The target was the 2,4-dihydroxyhept-2-ene-1,7-dioic acid aldolase of Halotalea alkalilenta.

Target sequence: MPVSHALTSTTNPELVINKLKRHWAHKENLTLSEHTDGLLIQFSRGRCLLTTQGNTLVAQLDSDDEAAHGHLETVMKEHLERFSPRDETLVLEWRRG

Starting antibody Fv, with the heavy (HC) and light (LC) chains each numbered sequentially: VH: EVQLVESGGGLVQPGGSLRLSCAASGFTVSIYVIHWVRQAPGKGLEWVAYIYANVDIWYYADSVKGRFTISADTSKNTAYLQMNSLRAEDTAVYYCARSPSPLDGDDFSIGYFSYWGQGTLVTVSS VL: DIQMTQSPSSLSASVGDRVTITCRASQSIDSYLAWYQQKPGKAPKLLIYSASSLQSGVPSRFSGSRSGTDFTLTISSLQPEDFATYYCQQYRYNPFTFGQGTKVEIK

In silico complex, binder last:
Amino acid sequence: MPVSHALTSTTNPELVINKLKRHWAHKENLTLSEHTDGLLIQFSRGRCLLTTQGNTLVAQLDSDDEAAHGHLETVMKEHLERFSPRDETLVLEWRRG
Amino acid sequence: EVQLVESGGGLVQPGGSLRLSCAASGFTVSIYVIHWVRQAPGKGLEWVAYIYANVDIWYYADSVKGRFTISADTSKNTAYLQMNSLRAEDTAVYYCARSPSPLDGDDFSIGYFSYWGQGTLVTVSS
Amino acid sequence: DIQMTQSPSSLSASVGDRVTITCRASQSIDSYLAWYQQKPGKAPKLLIYSASSLQSGVPSRFSGSRSGTDFTLTISSLQPEDFATYYCQQYRYNPFTFGQGTKVEIK
């Protein structure tokens, strides 16, 4: 199973997570669940755990296969970057392992 | 059936104000991205602003920032464009437009416009 | 801001002609490129999204392609209803920007 992680600085990681939670609240092909200090997102072909550590948004992504993983890395990067706090530029970079 | 109906256009003097409305039916305004796009007479299309009310994000073109305010009223299923300090170069047909559902597929494509209203004309003239 | 340079600004063609319109982005926009058709007095109509994906209900004679930052709209056999103005538009980065348009006229 391919696995990636990202550590991203933002002044308000909880806000970013909450925007994503509101965005996907009604999406039929995924599930959102509260996890210790974060949000677990269950996709059809993978899962992403979002947590906060101070001013750090921590993302862990694992997927069923490499094709799903590349797609989900793109999906998560695009969503999290667009939901950055106002007047910030959030840049998310995935690292394997 | 998805529909967008603009209203509130008219003739206004430079420095004046006008509020445009985009009444939506067939979908809930707050969970989609609503755009304003304008077209000056005989000219091309210019993107003006968007709002995604569900997650409290909005963005403005530099040409209107500080003068225009986009908003949405979920109870009326309507988006608005408040235009202040109007100038002659703001004369245009103003369209409201909607992105595809941000929930269809997995990509977050908020910037292309699958549904358009018919437009409302704003004329800024002495 | 990303400039979208569309060419030609106008062209004349006959029914049945193959028509190509190009659009160049001033920097990489990946495939976040849409094409619109607009007839006089009407709102624009989406033809192509994601550079090459055909919008539902759009005739198959329309196609889009990408090579780097160069994008092409092709009409394989022009029909009478295709005389219109065509716009490209990038949606990768704020602010979203359009090309200046290409008017396709009857010869």

All structures and outcomes here were computed, not measured in an assay.

The binder with HC Ile110 to Ser, in CDR-H3, was predicted to underperform its parent, the starting design. The isoleucine had packed against target Arg82, whereas the small, polar serine found no stable partner. Nearby HC Pro102 and Leu103 also lost contacts, so the cost may have spread along the loop.

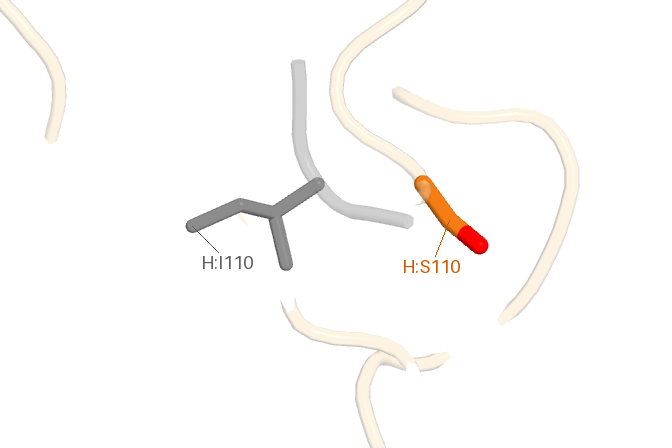
HC Ile110 to Ser, with the old side chain in gray, the new in orange and no target residue (blue in other close-ups) near enough to be drawn. Only one of the repeated predictions is pictured each time, with dashes for its possible hydrogen bonds; the discussion ignores those that don't recur across predictions.

When we introduced HC Gly105 to Trp, Asp106 to Phe and Phe108 to Arg, we saw much looser predicted binding. In the parent, these CDR-H3 positions had engaged target Lys27, His71 and Val75, with HC Phe108 lying against target His23, His79, Arg82 and Phe83. The mutant could not be placed reliably. An arginine beside target Arg82 may have been unfavorable, as may the added bulk.

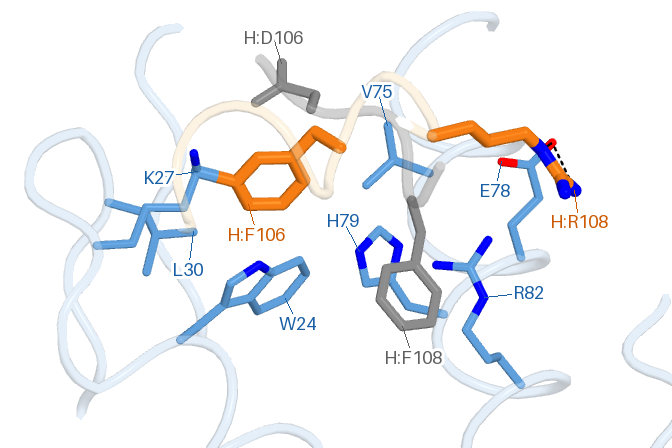
HC Asp106 to Phe and Phe108 to Arg, with target Trp24, Lys27, Val75, His79 and Arg82.

The predicted verdict on HC Leu103 to Phe, HC Asp106 to Tyr and LC Arg92 to Ser was reduced binding. HC Tyr106 reached a largely hydrophobic pocket lined by target Leu30, Phe43, Leu72 and Val75, and hydrogen-bonded to Asn29 and Ser44. However, HC Phe103 lacked the leucine's packing against target His23, Trp24 and Lys27, and LC Ser92 lost a backbone hydrogen bond to target Arg82. These losses may have outweighed the filled pocket.

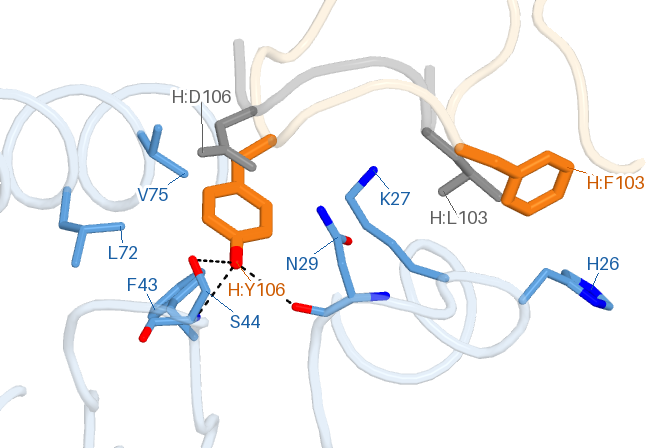
HC Asp106 to Tyr and Leu103 to Phe, with target His26, Lys27, Asn29, Phe43, Ser44, Leu72 and Val75.

For HC Asn54 to Asp, Pro102 to Val and Phe108 to Trp, the computed outcome relative to the parent was a loss. The binder shifted, and HC Trp108 lay toward target Trp24, Leu30 and Val75, abandoning the phenylalanine's contacts with His23, Arg82 and Phe83. HC Val102 traded packing on target His23 for a backbone bond to Lys27. In CDR-H2, HC Asp54 formed a salt bridge with target Arg22 while HC Asp56 lost its own, suggesting little net electrostatic benefit.

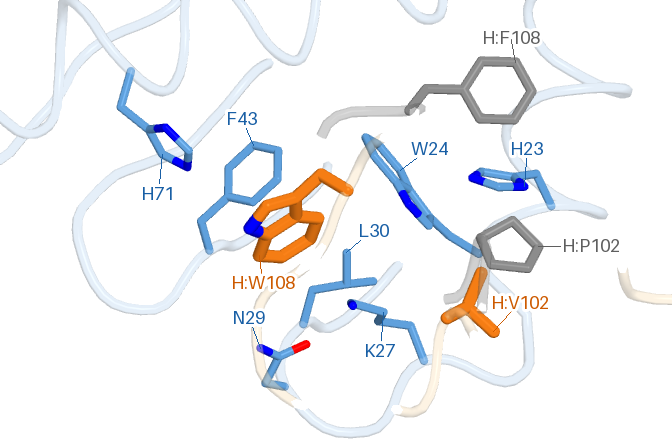
HC Phe108 to Trp and Pro102 to Val, with target His23, Trp24, Lys27, Asn29 and Leu30.

The modelled interaction between the target and the mutant carrying HC Trp58 to Pro, HC Asp107 to Ser, HC Phe108 to Tyr and LC Arg92 to Leu suffered badly. No dependable pose emerged. HC Trp58 had held target Arg86 through packing and a backbone hydrogen bond, which proline, lacking both an aromatic ring and an amide hydrogen, might not reproduce. The other mutations could equally have contributed.

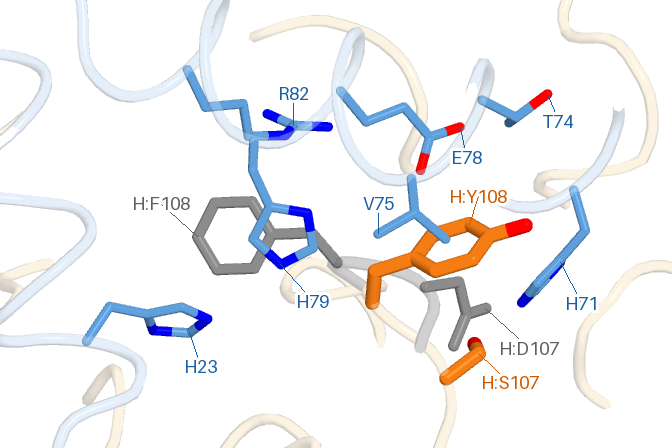
HC Phe108 to Tyr and Asp107 to Ser on the parent's pose, with target His23, Val75, Glu78, His79 and Arg82.

Following HC Leu103 to Lys, Asp107 to Tyr and Phe108 to Leu, predicted binding was enhanced. HC Asp107 had only grazed the target, but in a shifted pose the tyrosine filled the pocket of target Trp24, Leu30, Phe43, Leu72 and Val75. HC Lys103 exchanged the leucine's contacts for a salt bridge with target Glu28, and HC Leu108 rested against target Glu78 and His79. Burial of the ring plausibly helped, although no mutation was tested alone. This mutant became the parent.

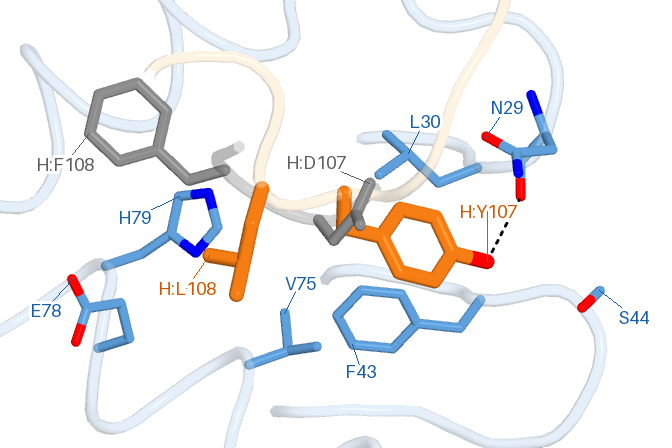
HC Asp107 to Tyr and Phe108 to Leu, with target Asn29, Leu30, Phe43, Ser44, Val75, Glu78 and His79.

The binder with HC Tyr52 to Phe, Ile57 to Leu and Tyr107 to Trp was predicted to fall far short of the parent. Its position on the target was uncertain. Though conservative, the mutations removed the hydroxyl with which HC Tyr52 could bond to target His23, reshaped the side chain against target Phe83 and enlarged the ring that had occupied the pocket.

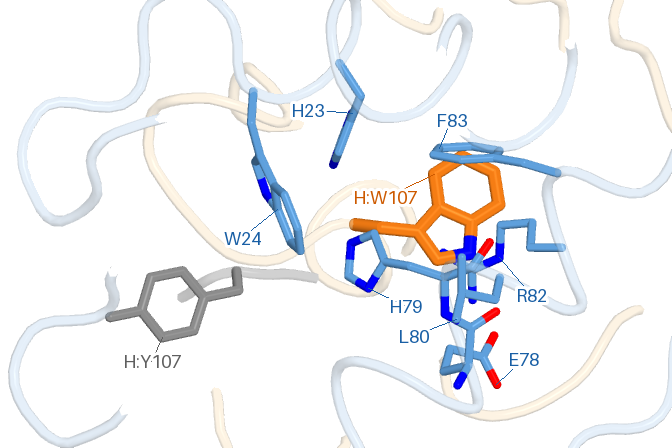
HC Tyr107 to Trp on the parent's pose, with target His23, Trp24, Glu78, His79, Arg82 and Phe83.

When we introduced LC Arg92 to Lys, in CDR-L3, we saw far looser predicted binding. The arginine had only brushed target Lys77, Glu78 and Arg82, and the lysine kept both the charge and a marginal contact with Arg82. The contacts did not explain so large an effect.

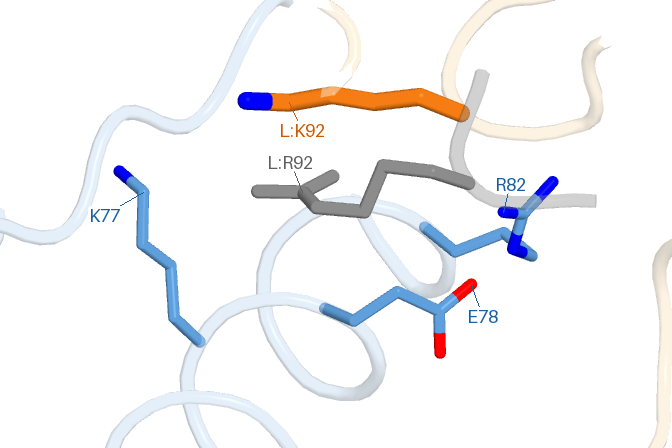
LC Arg92 to Lys, with target Lys77, Glu78 and Arg82.

The computed verdict on HC Tyr52 to Thr was sharply reduced binding. This CDR-H2 tyrosine had both packed against and hydrogen-bonded to target His23, and without it no convincing complex was modelled. Threonine also has a hydroxyl, but was probably too short to serve either role.

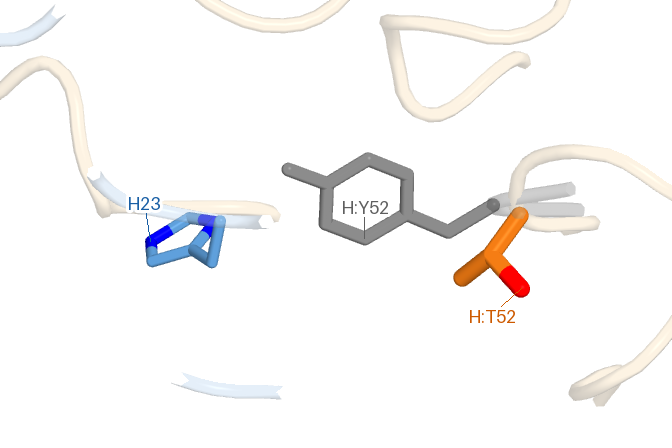
HC Tyr52 to Thr on the parent's pose, with target His23.

For HC Ser109 to Asp, the predicted outcome relative to the parent was a gain. The serine had scarcely reached target His23, whereas the aspartate hydrogen-bonded to His23, Trp24 and His79 and formed a salt bridge with Lys27. A carboxylate appeared well suited to this cluster of donors and positive charge. HC Asp56 also gained a salt bridge with target Arg86. The mutation was carried forward.

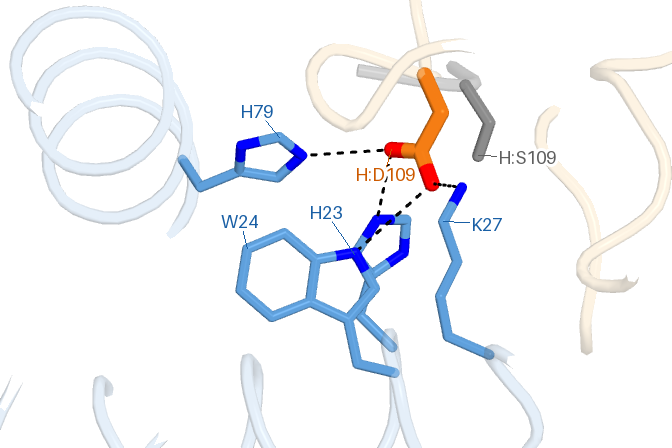
HC Ser109 to Asp, with target His23, Trp24, Lys27 and His79.

The modelled interaction between the target and the mutant with HC Tyr52 to Gly, Asp106 to Val and Asp109 to Tyr suffered severely. No pose could be trusted. HC Asp106 had bonded to target Lys27 only through the backbone, so the likelier causes were removal of the ring against target His23 and of the newly acquired carboxylate.

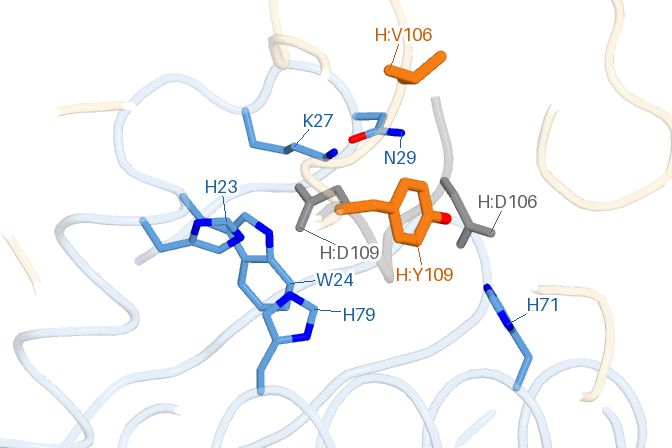
HC Asp109 to Tyr and Asp106 to Val on the parent's pose, with target His23, Trp24, Lys27, His71 and His79.

Following HC Lys103 to Leu, HC Tyr107 to Asp and LC Tyr32 to Arg, predicted binding was greatly reduced. The pose moved, HC Leu103 lost touch with target Glu28, and HC Asp107 left the pocket, barely reaching target His79. LC Arg32 formed a salt bridge with target Glu78 in place of the tyrosine's contacts with His71 and Thr74. This pairing apparently could not offset the losses, which included the buried ring.

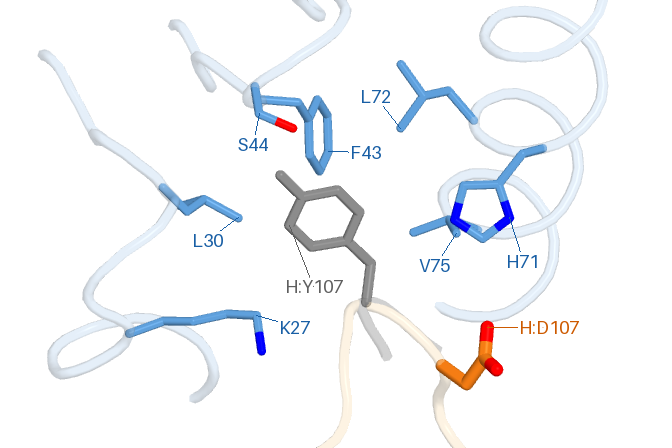
HC Tyr107 to Asp, with target Leu30, Phe43, Ser44, Leu72 and Val75.

The binder with HC Ser30 to Asp, Val33 to Glu, Ile110 to Ser and Gly111 to Leu was predicted to outbind the parent. HC Glu33, in CDR-H1, formed a salt bridge with target Arg82 where the valine had made no lasting contact. HC Leu111 took over the packing against that arginine from HC Ile110, perhaps explaining why the serine, harmful alone in the starting design, was now tolerated. HC Tyr50 and Tyr52 also engaged target Arg82, while HC Asp30, like the serine it replaced, had no steady partner. The mutations were retained together, their individual shares unresolved.

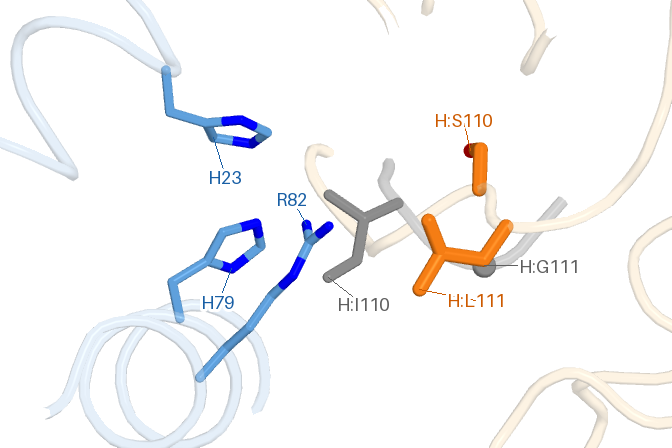
HC Ile110 to Ser and Gly111 to Leu, with target His23, His79 and Arg82.

When we introduced LC Asp30 to Tyr, in CDR-L1, we saw essentially steady predicted binding. The mutation removed a negative charge near target Glu78, but the tyrosine made no persistent contact. Any repulsion was probably minor, and the parent was kept.

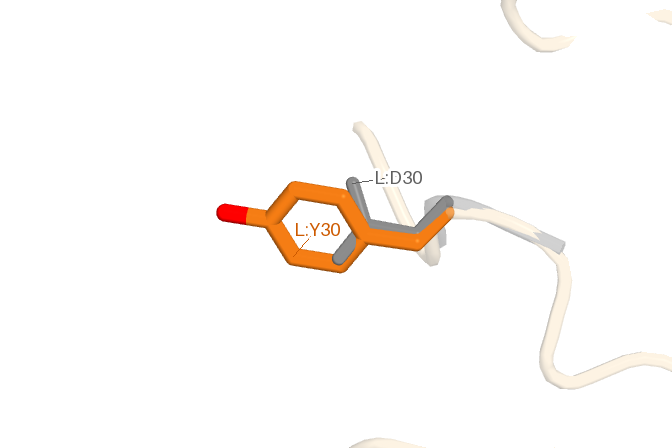
LC Asp30 to Tyr, with no target residue near enough to be drawn.

The predicted verdict on HC Tyr52 to His, Asp56 to Met and Pro102 to Tyr was markedly reduced binding. HC His52 kept the hydrogen bond to target His23 but lost the packing against His23 and Arg82. HC Met56 lacked even the aspartate's faint contacts with target Lys19 and Arg22. HC Tyr102 added packing against target His23, His26 and Lys27, although HC Asp104 lost its backbone bond to Lys27. A hydrogen bond alone may therefore have been insufficient at HC position 52.

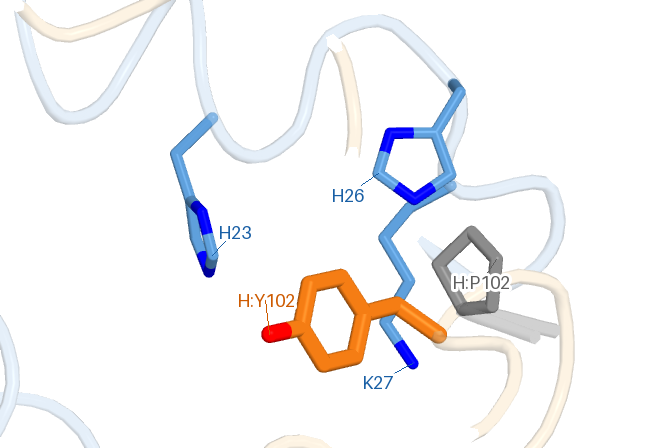
HC Pro102 to Tyr, with target His23, His26 and Lys27.

For HC Tyr50 to Leu, the computed outcome relative to the parent was a loss. This CDR-H2 tyrosine had hydrogen-bonded to target Arg82, which a leucine side chain cannot do. HC Asp109 also stopped packing against that arginine, suggesting that the tyrosine had helped to position it.

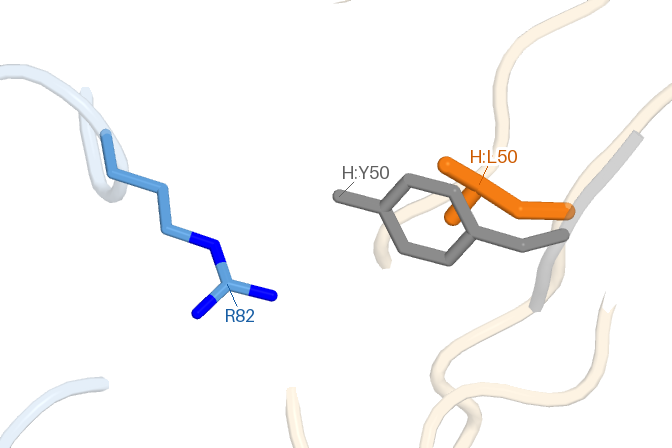
HC Tyr50 to Leu, with target Arg82.

The modelled interaction between the target and the HC Asp109 to Glu mutant was largely unaffected. The glutamate preserved the salt bridge that the aspartate by then made with target Arg82, but lost the hydrogen bond to His79 and brought its charge near Glu78, which no longer paired with LC Arg92. Charge seemed to matter more than length here, and the aspartate was retained.

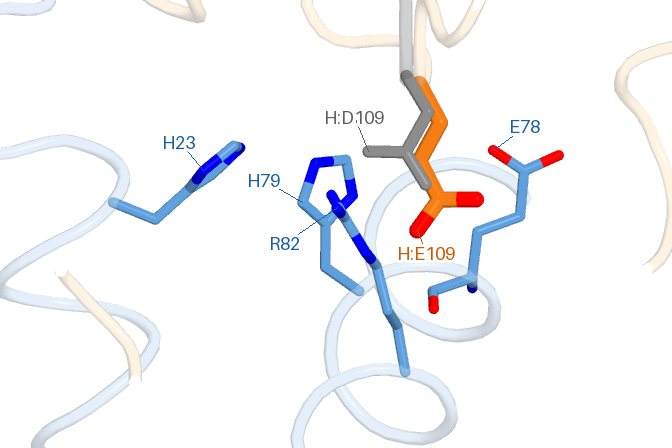
HC Asp109 to Glu, with target His23, Glu78, His79 and Arg82.

Following HC Leu108 to Pro, predicted binding was about unaltered. The leucine had packed against target His71 and Val75, which the proline only skimmed. Contacts elsewhere were both lost and gained, with HC Gly105 bonding through its backbone to target Trp24, so the leucine's packing appeared dispensable. The parent was again kept.

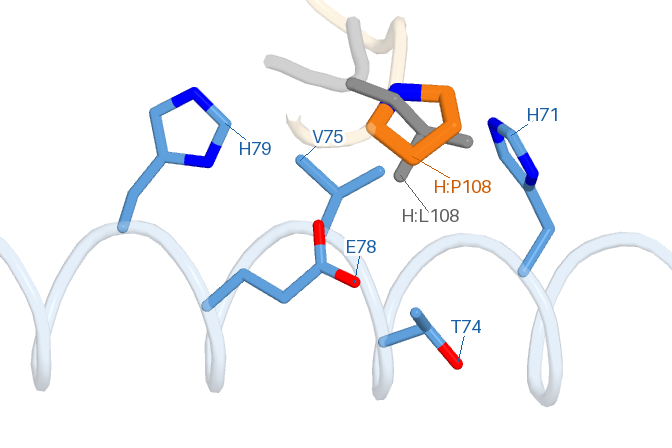
HC Leu108 to Pro, with target His71, Thr74, Val75, Glu78 and His79.

The best design thus carried HC Ser30 to Asp, Val33 to Glu, Leu103 to Lys, Asp107 to Tyr, Phe108 to Leu, Ser109 to Asp, Ile110 to Ser and Gly111 to Leu. It had a confidently modelled interface and was predicted to bind far better than the starting design.

Final sequence: VH: EVQLVESGGGLVQPGGSLRLSCAASGFTVDIYEIHWVRQAPGKGLEWVAYIYANVDIWYYADSVKGRFTISADTSKNTAYLQMNSLRAEDTAVYYCARSPSPKDGDYLDSLYFSYWGQGTLVTVSS VL: DIQMTQSPSSLSASVGDRVTITCRASQSIDSYLAWYQQKPGKAPKLLIYSASSLQSGVPSRFSGSRSGTDFTLTISSLQPEDFATYYCQQYRYNPFTFGQGTKVEIK

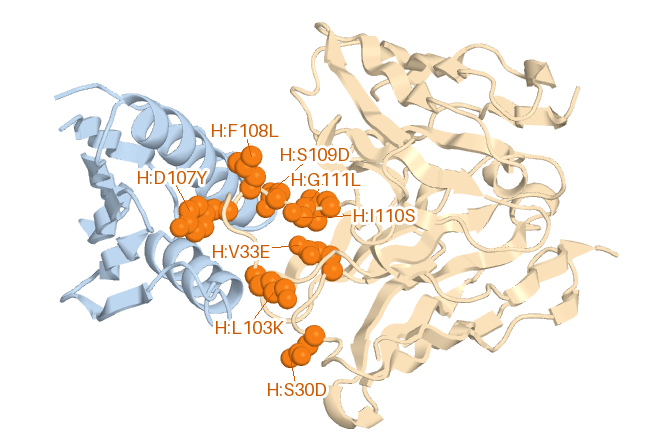
The final complex, with the target in pale blue, the binder in pale orange and the side chains that differ from the start as orange spheres.

Overall, the predictions favored a binder that engaged three sites. The pocket of target Leu30, Phe43, Leu72 and Val75 suited a tyrosine at HC 107, with its ring buried and its hydroxyl able to reach target Asn29 and Ser44. Target His23 suited HC Tyr52, which supplied both packing and a hydrogen bond, and every mutant that replaced it fared far worse. Target Arg82 suited a mixed surround of acidic residues at HC 33 and 109, a tyrosine at HC 50 and nonpolar packing from HC Leu111. At the margins, HC Lys103 lay against target Glu28, and CDR-H2 covered target Arg22, Phe83 and Arg86.

The predictions disfavored removing these tyrosines, replacing LC Arg92 even with lysine, and giving up packing on target Arg82 without a substitute. Filling the pocket was not enough when established contacts were lost at the same time. LC position 30 and HC position 108 tolerated the single mutations tried in the final design, and HC position 109 accepted either acidic side chain.